A nanobody against an anti-sigma factor antagonist, one round at a time

The target was an anti-sigma factor antagonist from a Spirochaetota bacterium, or perhaps one domain of it. Proteins of this family bind anti-sigma factors and so help control which genes a bacterium transcribes.

Target sequence: MVTVENNTITLHCEKATPDDKVEVEYAVERLLLSGATVIYFDLSKTIYLPSTLMGYLMWKKQDLQKKGKDIQIIAISSSLRKVFEETRLIEFFGIK

The site was a mostly nonpolar surface. One helix offered Ser51, Met54, Gly55, Met58, Trp59 and Gln62. Beside it lay Leu80, Val83, Glu86 and Thr87, also in helices, and loop residues Tyr48, Leu49, Pro50 and Arg88 lined the edge.

The binder was a nanobody, a single antibody domain of 118 residues that grips its target mainly through three loops, CDR1 to CDR3. Residues are numbered sequentially along each chain.

Starting binder sequence: QVQLQESGGGLVQAGGSLRLSCAASGTIRNYIFMGWYRQAPGKEREFVATIFEAGDIFYADSVKGRFTISRDNAKNTVYLQMNSLKPEDTAVYYCAVLLDRPNYEIYWGQGTQVTVSS

In the starting model, the binder's Ile32 and Phe33 (CDR1), Phe52 and Phe58 (CDR2), and Leu98, Tyr104 and Ile106 (CDR3) covered the nonpolar surface. The framework residues Tyr37, Glu44, Arg45 and Phe47 gathered around the target's Arg88. All of these structures, and every judgment of binding below, were computed; nothing was measured in the laboratory.

Round 1 tested one substitution, Tyr104 to Gln, in CDR3. The tyrosine packed against the target's Tyr48, Leu80 and Val83, and its side chain hydrogen-bonded to the backbone of Leu49. Predicted binding was reduced, so the starting design remained the best design so far. Gln104 kept the hydrogen bond and the contact with Tyr48 but lost Leu80 and Val83, and the binder's Arg101 let go of Tyr48. Glutamine is polar and lacks an aromatic ring, which probably suits that nonpolar pocket less well.

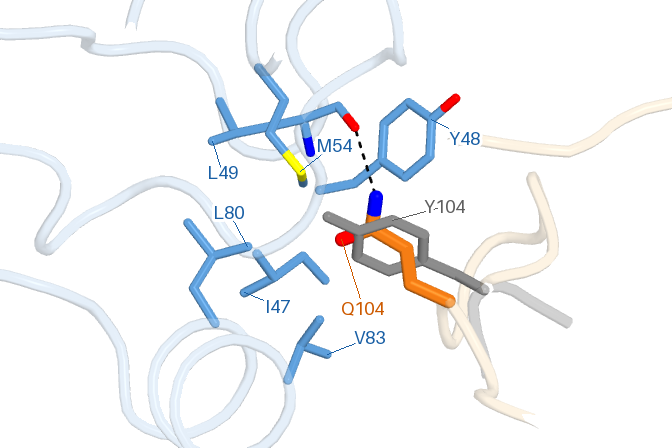
Tyr104 to Gln in close-up, with the old side chain gray, the new one orange and target residues including Tyr48, Leu49, Leu80 and Val83 blue. The close-ups each come from a single predicted structure, whose polar contacts are dashed; the text goes by what most predictions agree on, which may be fewer bonds.

Round 2 combined Asp56 to Ile and Phe58 to Tyr, both in CDR2, with Tyr104 to Leu. Asp56 had no steady contact with the target, Phe58 packed against Met58, Trp59 and Gln62, and Tyr104 made the contacts just described. The variant ranked far worse than the best design so far, which stayed in place. The model found no dependable way to dock it, so there were no new contacts to read, and the three substitutions cannot be told apart.

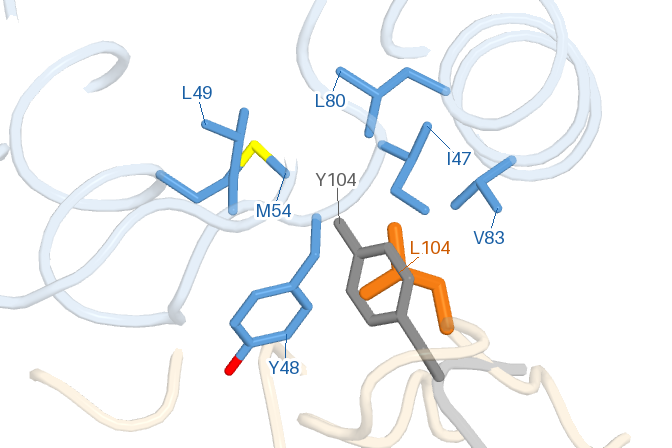
Tyr104 to Leu, shown with the target's Tyr48, Leu49, Met54, Leu80 and Val83.

In round 3, Asn103 in CDR3, which made no steady contact, was changed to Tyr. Predicted affinity fell, and the starting design was kept. Tyr103 did not reach the target either. The differences lay elsewhere: Ile32 lost its backbone hydrogen bond to Ser51, Phe33 and Leu98 came away from Met54, and Leu98 moved onto Thr87. The larger side chain may have disturbed its neighbors, but the contacts do not show how.

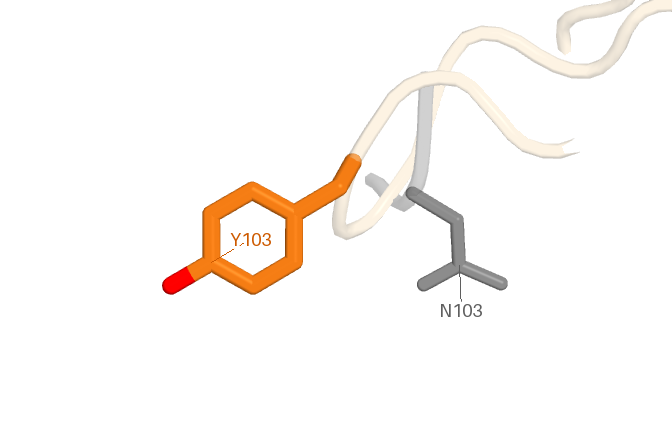
Asn103 to Tyr, at a position with no target residue close enough to be drawn.

Round 4 changed the neighboring residue, Pro102 to Gly. The proline had no steady contact with the target. Predicted binding was essentially unchanged, and the starting design was carried on. Gly102 only grazed Lys15, while small exchanges took place around it: Leu98 gained Thr87 and Tyr104 gained Met54, but Ile32 lost Met54 and Arg101 lost Tyr48. With so little contact at position 102 to begin with, a small effect is plausible.

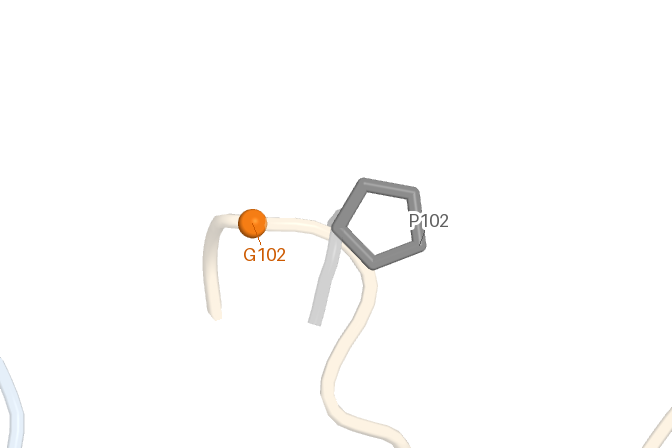
Pro102 to Gly, with no target residue close enough to be drawn.

Round 5 made three substitutions: Ile32 to Ser and Phe33 to Thr in CDR1, and Arg101 to Leu in CDR3. Ile32 packed against Pro50, Ser51 and Met54 and held Ser51 through a backbone hydrogen bond. Phe33 covered Met54 and Thr87, and Arg101 lay against Tyr48. This variant ranked far worse, and the starting design stayed. No trustworthy docking emerged. Serine and threonine are smaller and more polar than the residues they replaced, which may have weakened the nonpolar contact, though the share of each substitution is unknown.

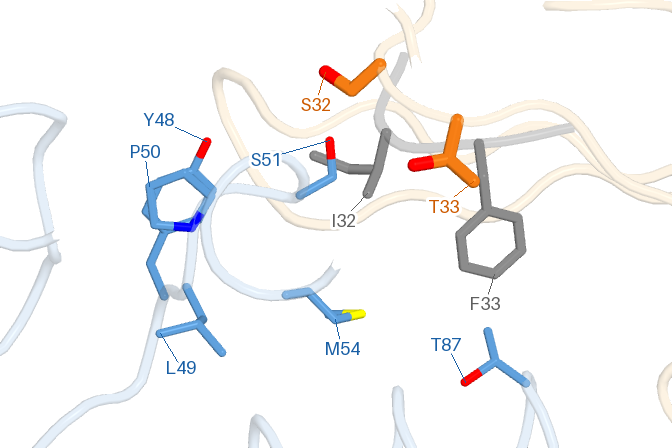
Ile32 to Ser and Phe33 to Thr, near the target's Pro50, Ser51, Met54 and Thr87.

Round 6 paired Ile57 to Thr, in CDR2, with a second test of Tyr104 to Gln. Ile57 had no steady contact; Tyr104 still held Tyr48, Leu49, Leu80 and Val83. Predicted binding was again reduced, leaving the starting design as the best design so far. Thr57 made no steady contact, and Gln104 showed the same losses as in round 1. The missing nonpolar contacts at position 104 are the likelier cause.

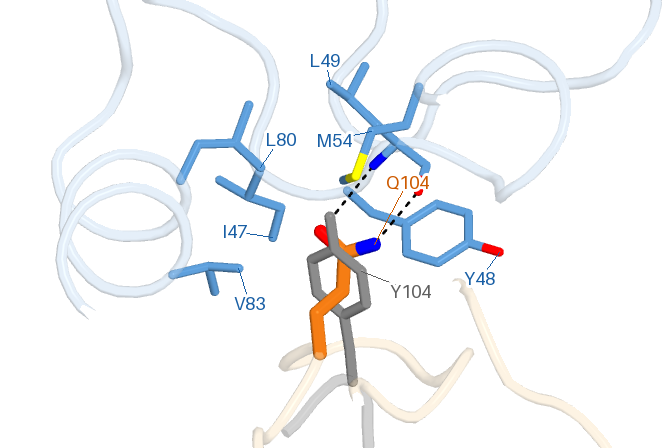
Tyr104 to Gln, made here together with Ile57 to Thr, beside the target's Tyr48, Leu49, Leu80 and Val83.

Round 7 changed three CDR2 residues: Phe52 to Leu, Glu53 to Arg and Ile57 to Thr. Phe52 packed against Met54, Gly55 and Met58, Glu53 merely brushed Ser51, and Ile57 had no steady contact. Predicted affinity rose, and this variant became the best design so far. Leu52 kept only Met58, and Arg53 touched nothing steadily, but the backbone of Thr57 now hydrogen-bonded to Gln62. Phe33 shifted from Met54 to Met58, Leu98 from Met54 to Thr87, and Phe58 added Phe92, while Ile32 lost its hydrogen bond to Ser51. The gain may reflect this resettling of the loop, but it belongs to the three substitutions jointly.

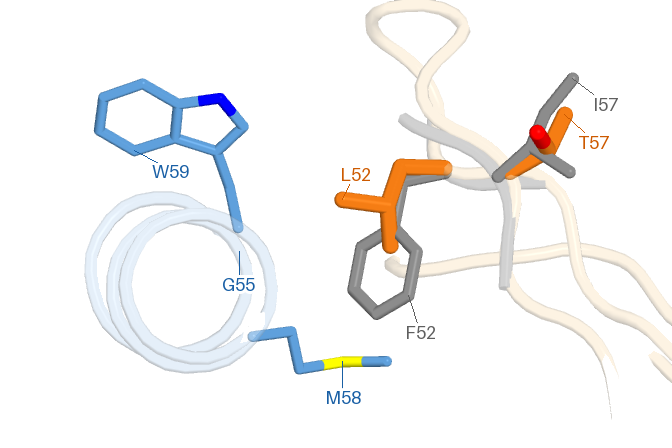
Phe52 to Leu and Ile57 to Thr, with the old binder laid onto the new pose, near the target's Gly55, Met58 and Trp59.

Round 8 returned to CDR1 with Ile32 to Arg, made on the new best design. Ile32 packed against Ser51 and Met54. The variant ranked far worse and was not kept. The model no longer placed the binder reliably. A long, positively charged side chain is probably a poor partner for Met54 and its nonpolar surroundings.

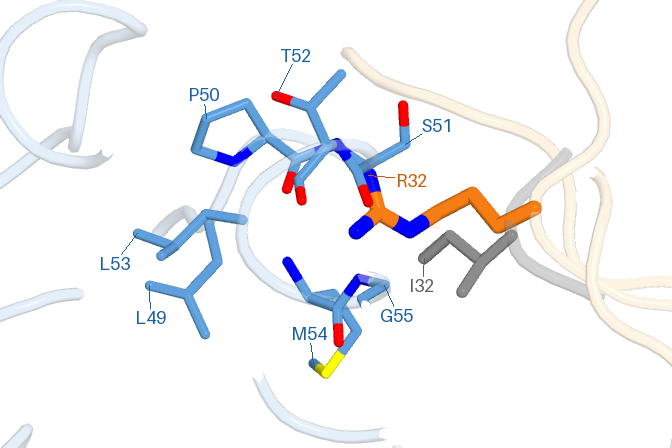
Ile32 to Arg, laid onto the earlier design's pose, by the target's Pro50, Ser51 and Met54.

Round 9 changed Leu52, now resting on Met58, to Glu. Predicted binding was sharply reduced, and the round 7 design stayed the best design so far. Once more no docking could be relied on. The likely reason is the negative charge, which would have to sit against nonpolar Met58.

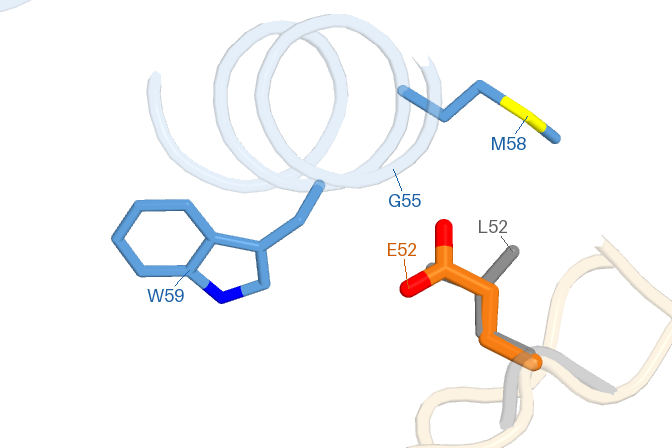
Leu52 to Glu, laid onto the earlier design's pose, facing the target's Gly55, Met58 and Trp59.

Round 10 combined Leu52 to Ser with Phe58 to Leu. Leu52 covered Met58, and Phe58 spanned Met58, Gln62 and Phe92. The result was far worse than the best design so far, which was retained. The predicted docking was again unreliable. Both changes reduced the nonpolar bulk facing Met58, a plausible cause, but the two were never separated.

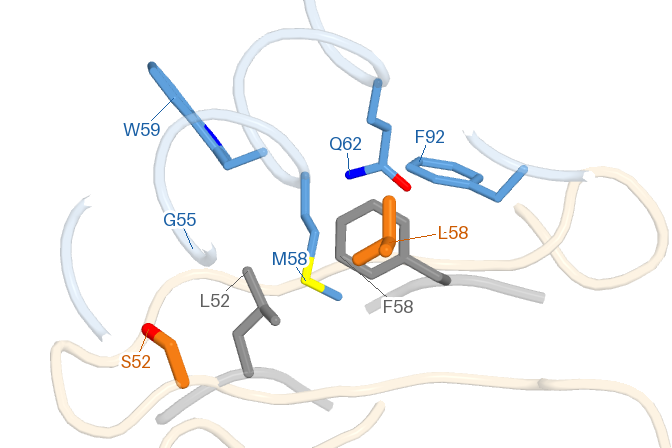
Leu52 to Ser and Phe58 to Leu, with the target's Met58, Trp59, Gln62 and Phe92.

Round 11 brought together Asp56 to Glu, Thr57 to Ile and Arg101 to Gly. Asp56 now packed against Trp59, Thr57 held Gln62 through its backbone, and Arg101 only skimmed Tyr48. Predicted binding was unchanged, and the round 7 design was carried forward. All three contacts survived. Ile57 could keep the hydrogen bond because it came from the backbone rather than the side chain.

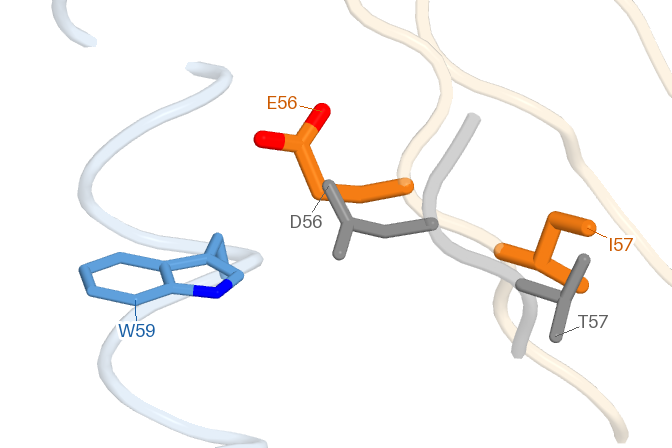
Asp56 to Glu and Thr57 to Ile, beside the target's Trp59.

Round 12 tried Tyr104 to Val. The tyrosine now packed against Tyr48, Leu49, Met54, Leu80 and Val83, and still hydrogen-bonded to the backbone of Leu49. The variant ranked worse, so the best design so far did not change. Val104 only grazed Leu49 and Val83, Leu98 lost Thr87, and the framework's Trp108 gained Glu86. Valine is nonpolar but small, and its side chain cannot hydrogen-bond, so it probably left much of the pocket unfilled.

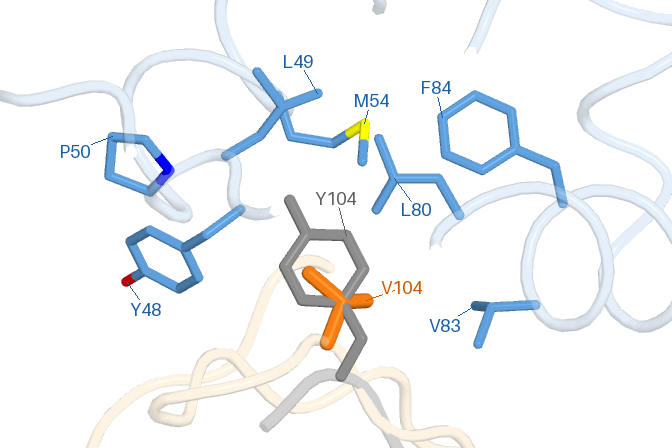
Tyr104 to Val, among the target's Tyr48, Leu49, Met54, Leu80 and Val83.

Round 13 joined Asp56 to Val with Asn103 to Tyr. Asp56 packed against Trp59, and Asn103 had no steady contact. Predicted binding improved, and this variant became the best design so far. Val56 stayed on Trp59, Tyr103 still found no steady partner, Tyr104 gained Phe84, and Leu98 lost Thr87. A nonpolar side chain may suit Trp59 better than a charged one, but the two substitutions were not separated.

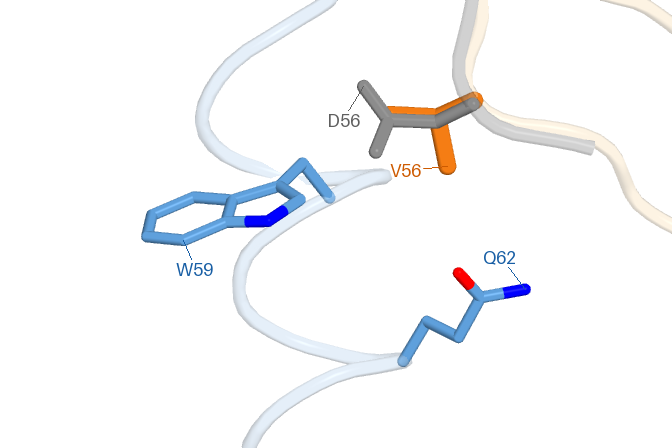
Asp56 to Val, near the target's Trp59 and Gln62.

Round 14 repeated Pro102 to Gly on this newer design, where the proline grazed Tyr48. This time the variant ranked better, and it became the best design so far. Yet Gly102 also did no more than graze Tyr48, and Tyr104 gave up Phe84. The contacts do not explain the gain.

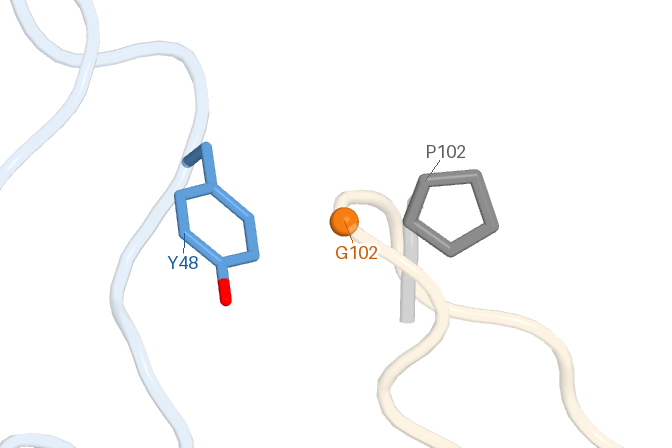
Pro102 to Gly, with the target's Tyr48.

Round 15 combined Phe33 to Gln, Tyr103 to Ile and Ile106 to Asn. Phe33 packed against Met58 and Thr87, Tyr103 grazed Tyr48, and Ile106 lay on Thr87. Predicted affinity fell steeply, and the round 14 design was kept. Gln33 hydrogen-bonded to the backbone of Glu86 and still touched Thr87, Asn106 hydrogen-bonded to Glu86, and Ile103 only grazed Tyr48. But the whole pose shifted: Tyr37 lost Thr87 and Arg88, while Phe58 moved onto Arg88. The new polar contacts apparently did not make up for what was lost.

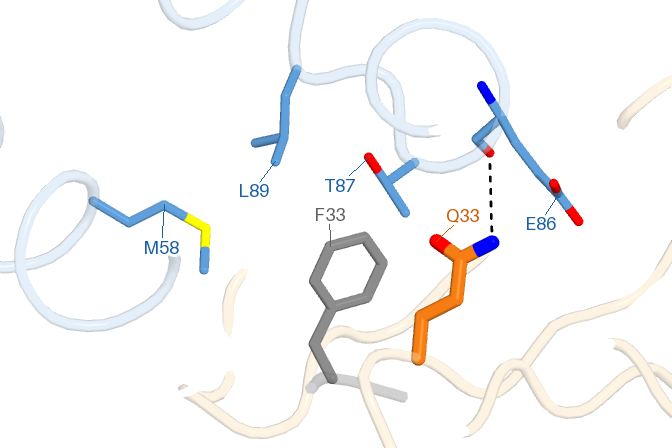
Phe33 to Gln, close to the target's Met58, Glu86, Thr87 and Leu89.

Round 16 changed Ile106, which packed against Thr87, to Val. Predicted binding improved, and the variant was adopted. Val106 touched both Glu86 and Thr87, Phe33 gained Leu89 and Tyr104 regained Phe84, although Glu44 lost its salt bridge with Arg88. Valine is slightly smaller but still nonpolar, which may have let the neighboring side chains settle closer.

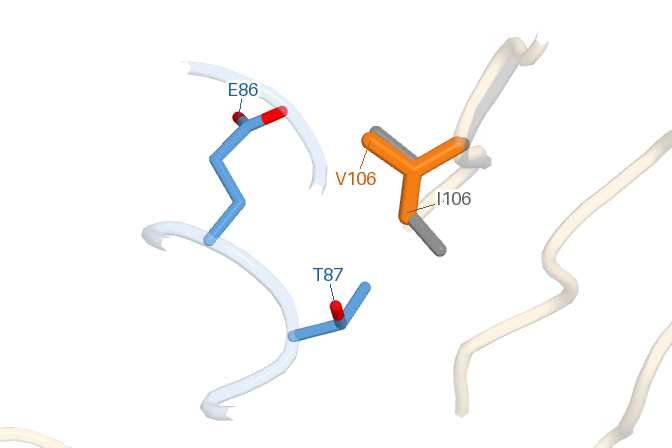
Ile106 to Val, against the target's Glu86 and Thr87.

The round 16 variant was the overall best, and it ranked far better than the starting design.

Final binder sequence: QVQLQESGGGLVQAGGSLRLSCAASGTIRNYIFMGWYRQAPGKEREFVATILRAGVTFYADSVKGRFTISRDNAKNTVYLQMNSLKPEDTAVYYCAVLLDRGYYEVYWGQGTQVTVSS

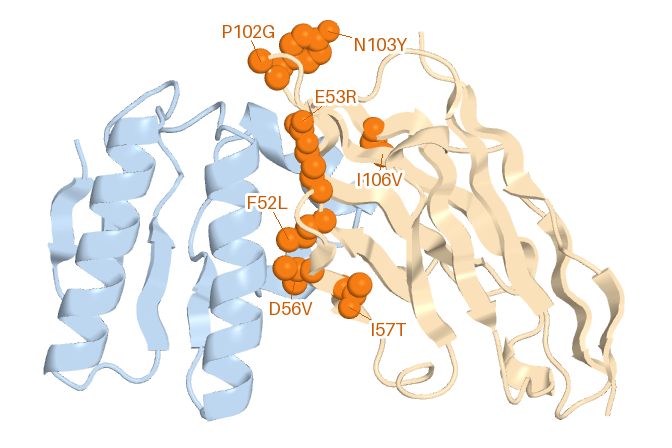
The whole final complex, with the target pale blue, the binder pale orange and the side chains that differ from the start as orange spheres.

Taken together, the predictions favor a binder that meets this target with nonpolar side chains at its center. Position 104 is the clearest case: a tyrosine there fills the pocket around Leu80 and Val83 and hydrogen-bonds to Leu49, and both glutamine and valine, tested alone, ranked worse. Position 32 wants a nonpolar residue such as isoleucine against Ser51 and Met54, and arginine should be avoided. Position 52 wants one facing Met58; leucine served well, and glutamate did not. Phenylalanine at 33 and 58 looks worth keeping, though its replacements were tested only alongside other changes. At 106, valine was favored over isoleucine, while asparagine appeared only in a poor combination. Valine at 56 is promising against Trp59, with the same caution. Position 57 can contribute through its backbone, so its side chain seems less critical. Positions 102 and 103 touch the target little, and their effects varied with the surrounding design, so they are best retested whenever the rest of the binder changes. At the edge, Tyr37, Arg45 and Phe47 hold Thr87 and Arg88, and a substitution that shifts the pose puts those contacts at risk.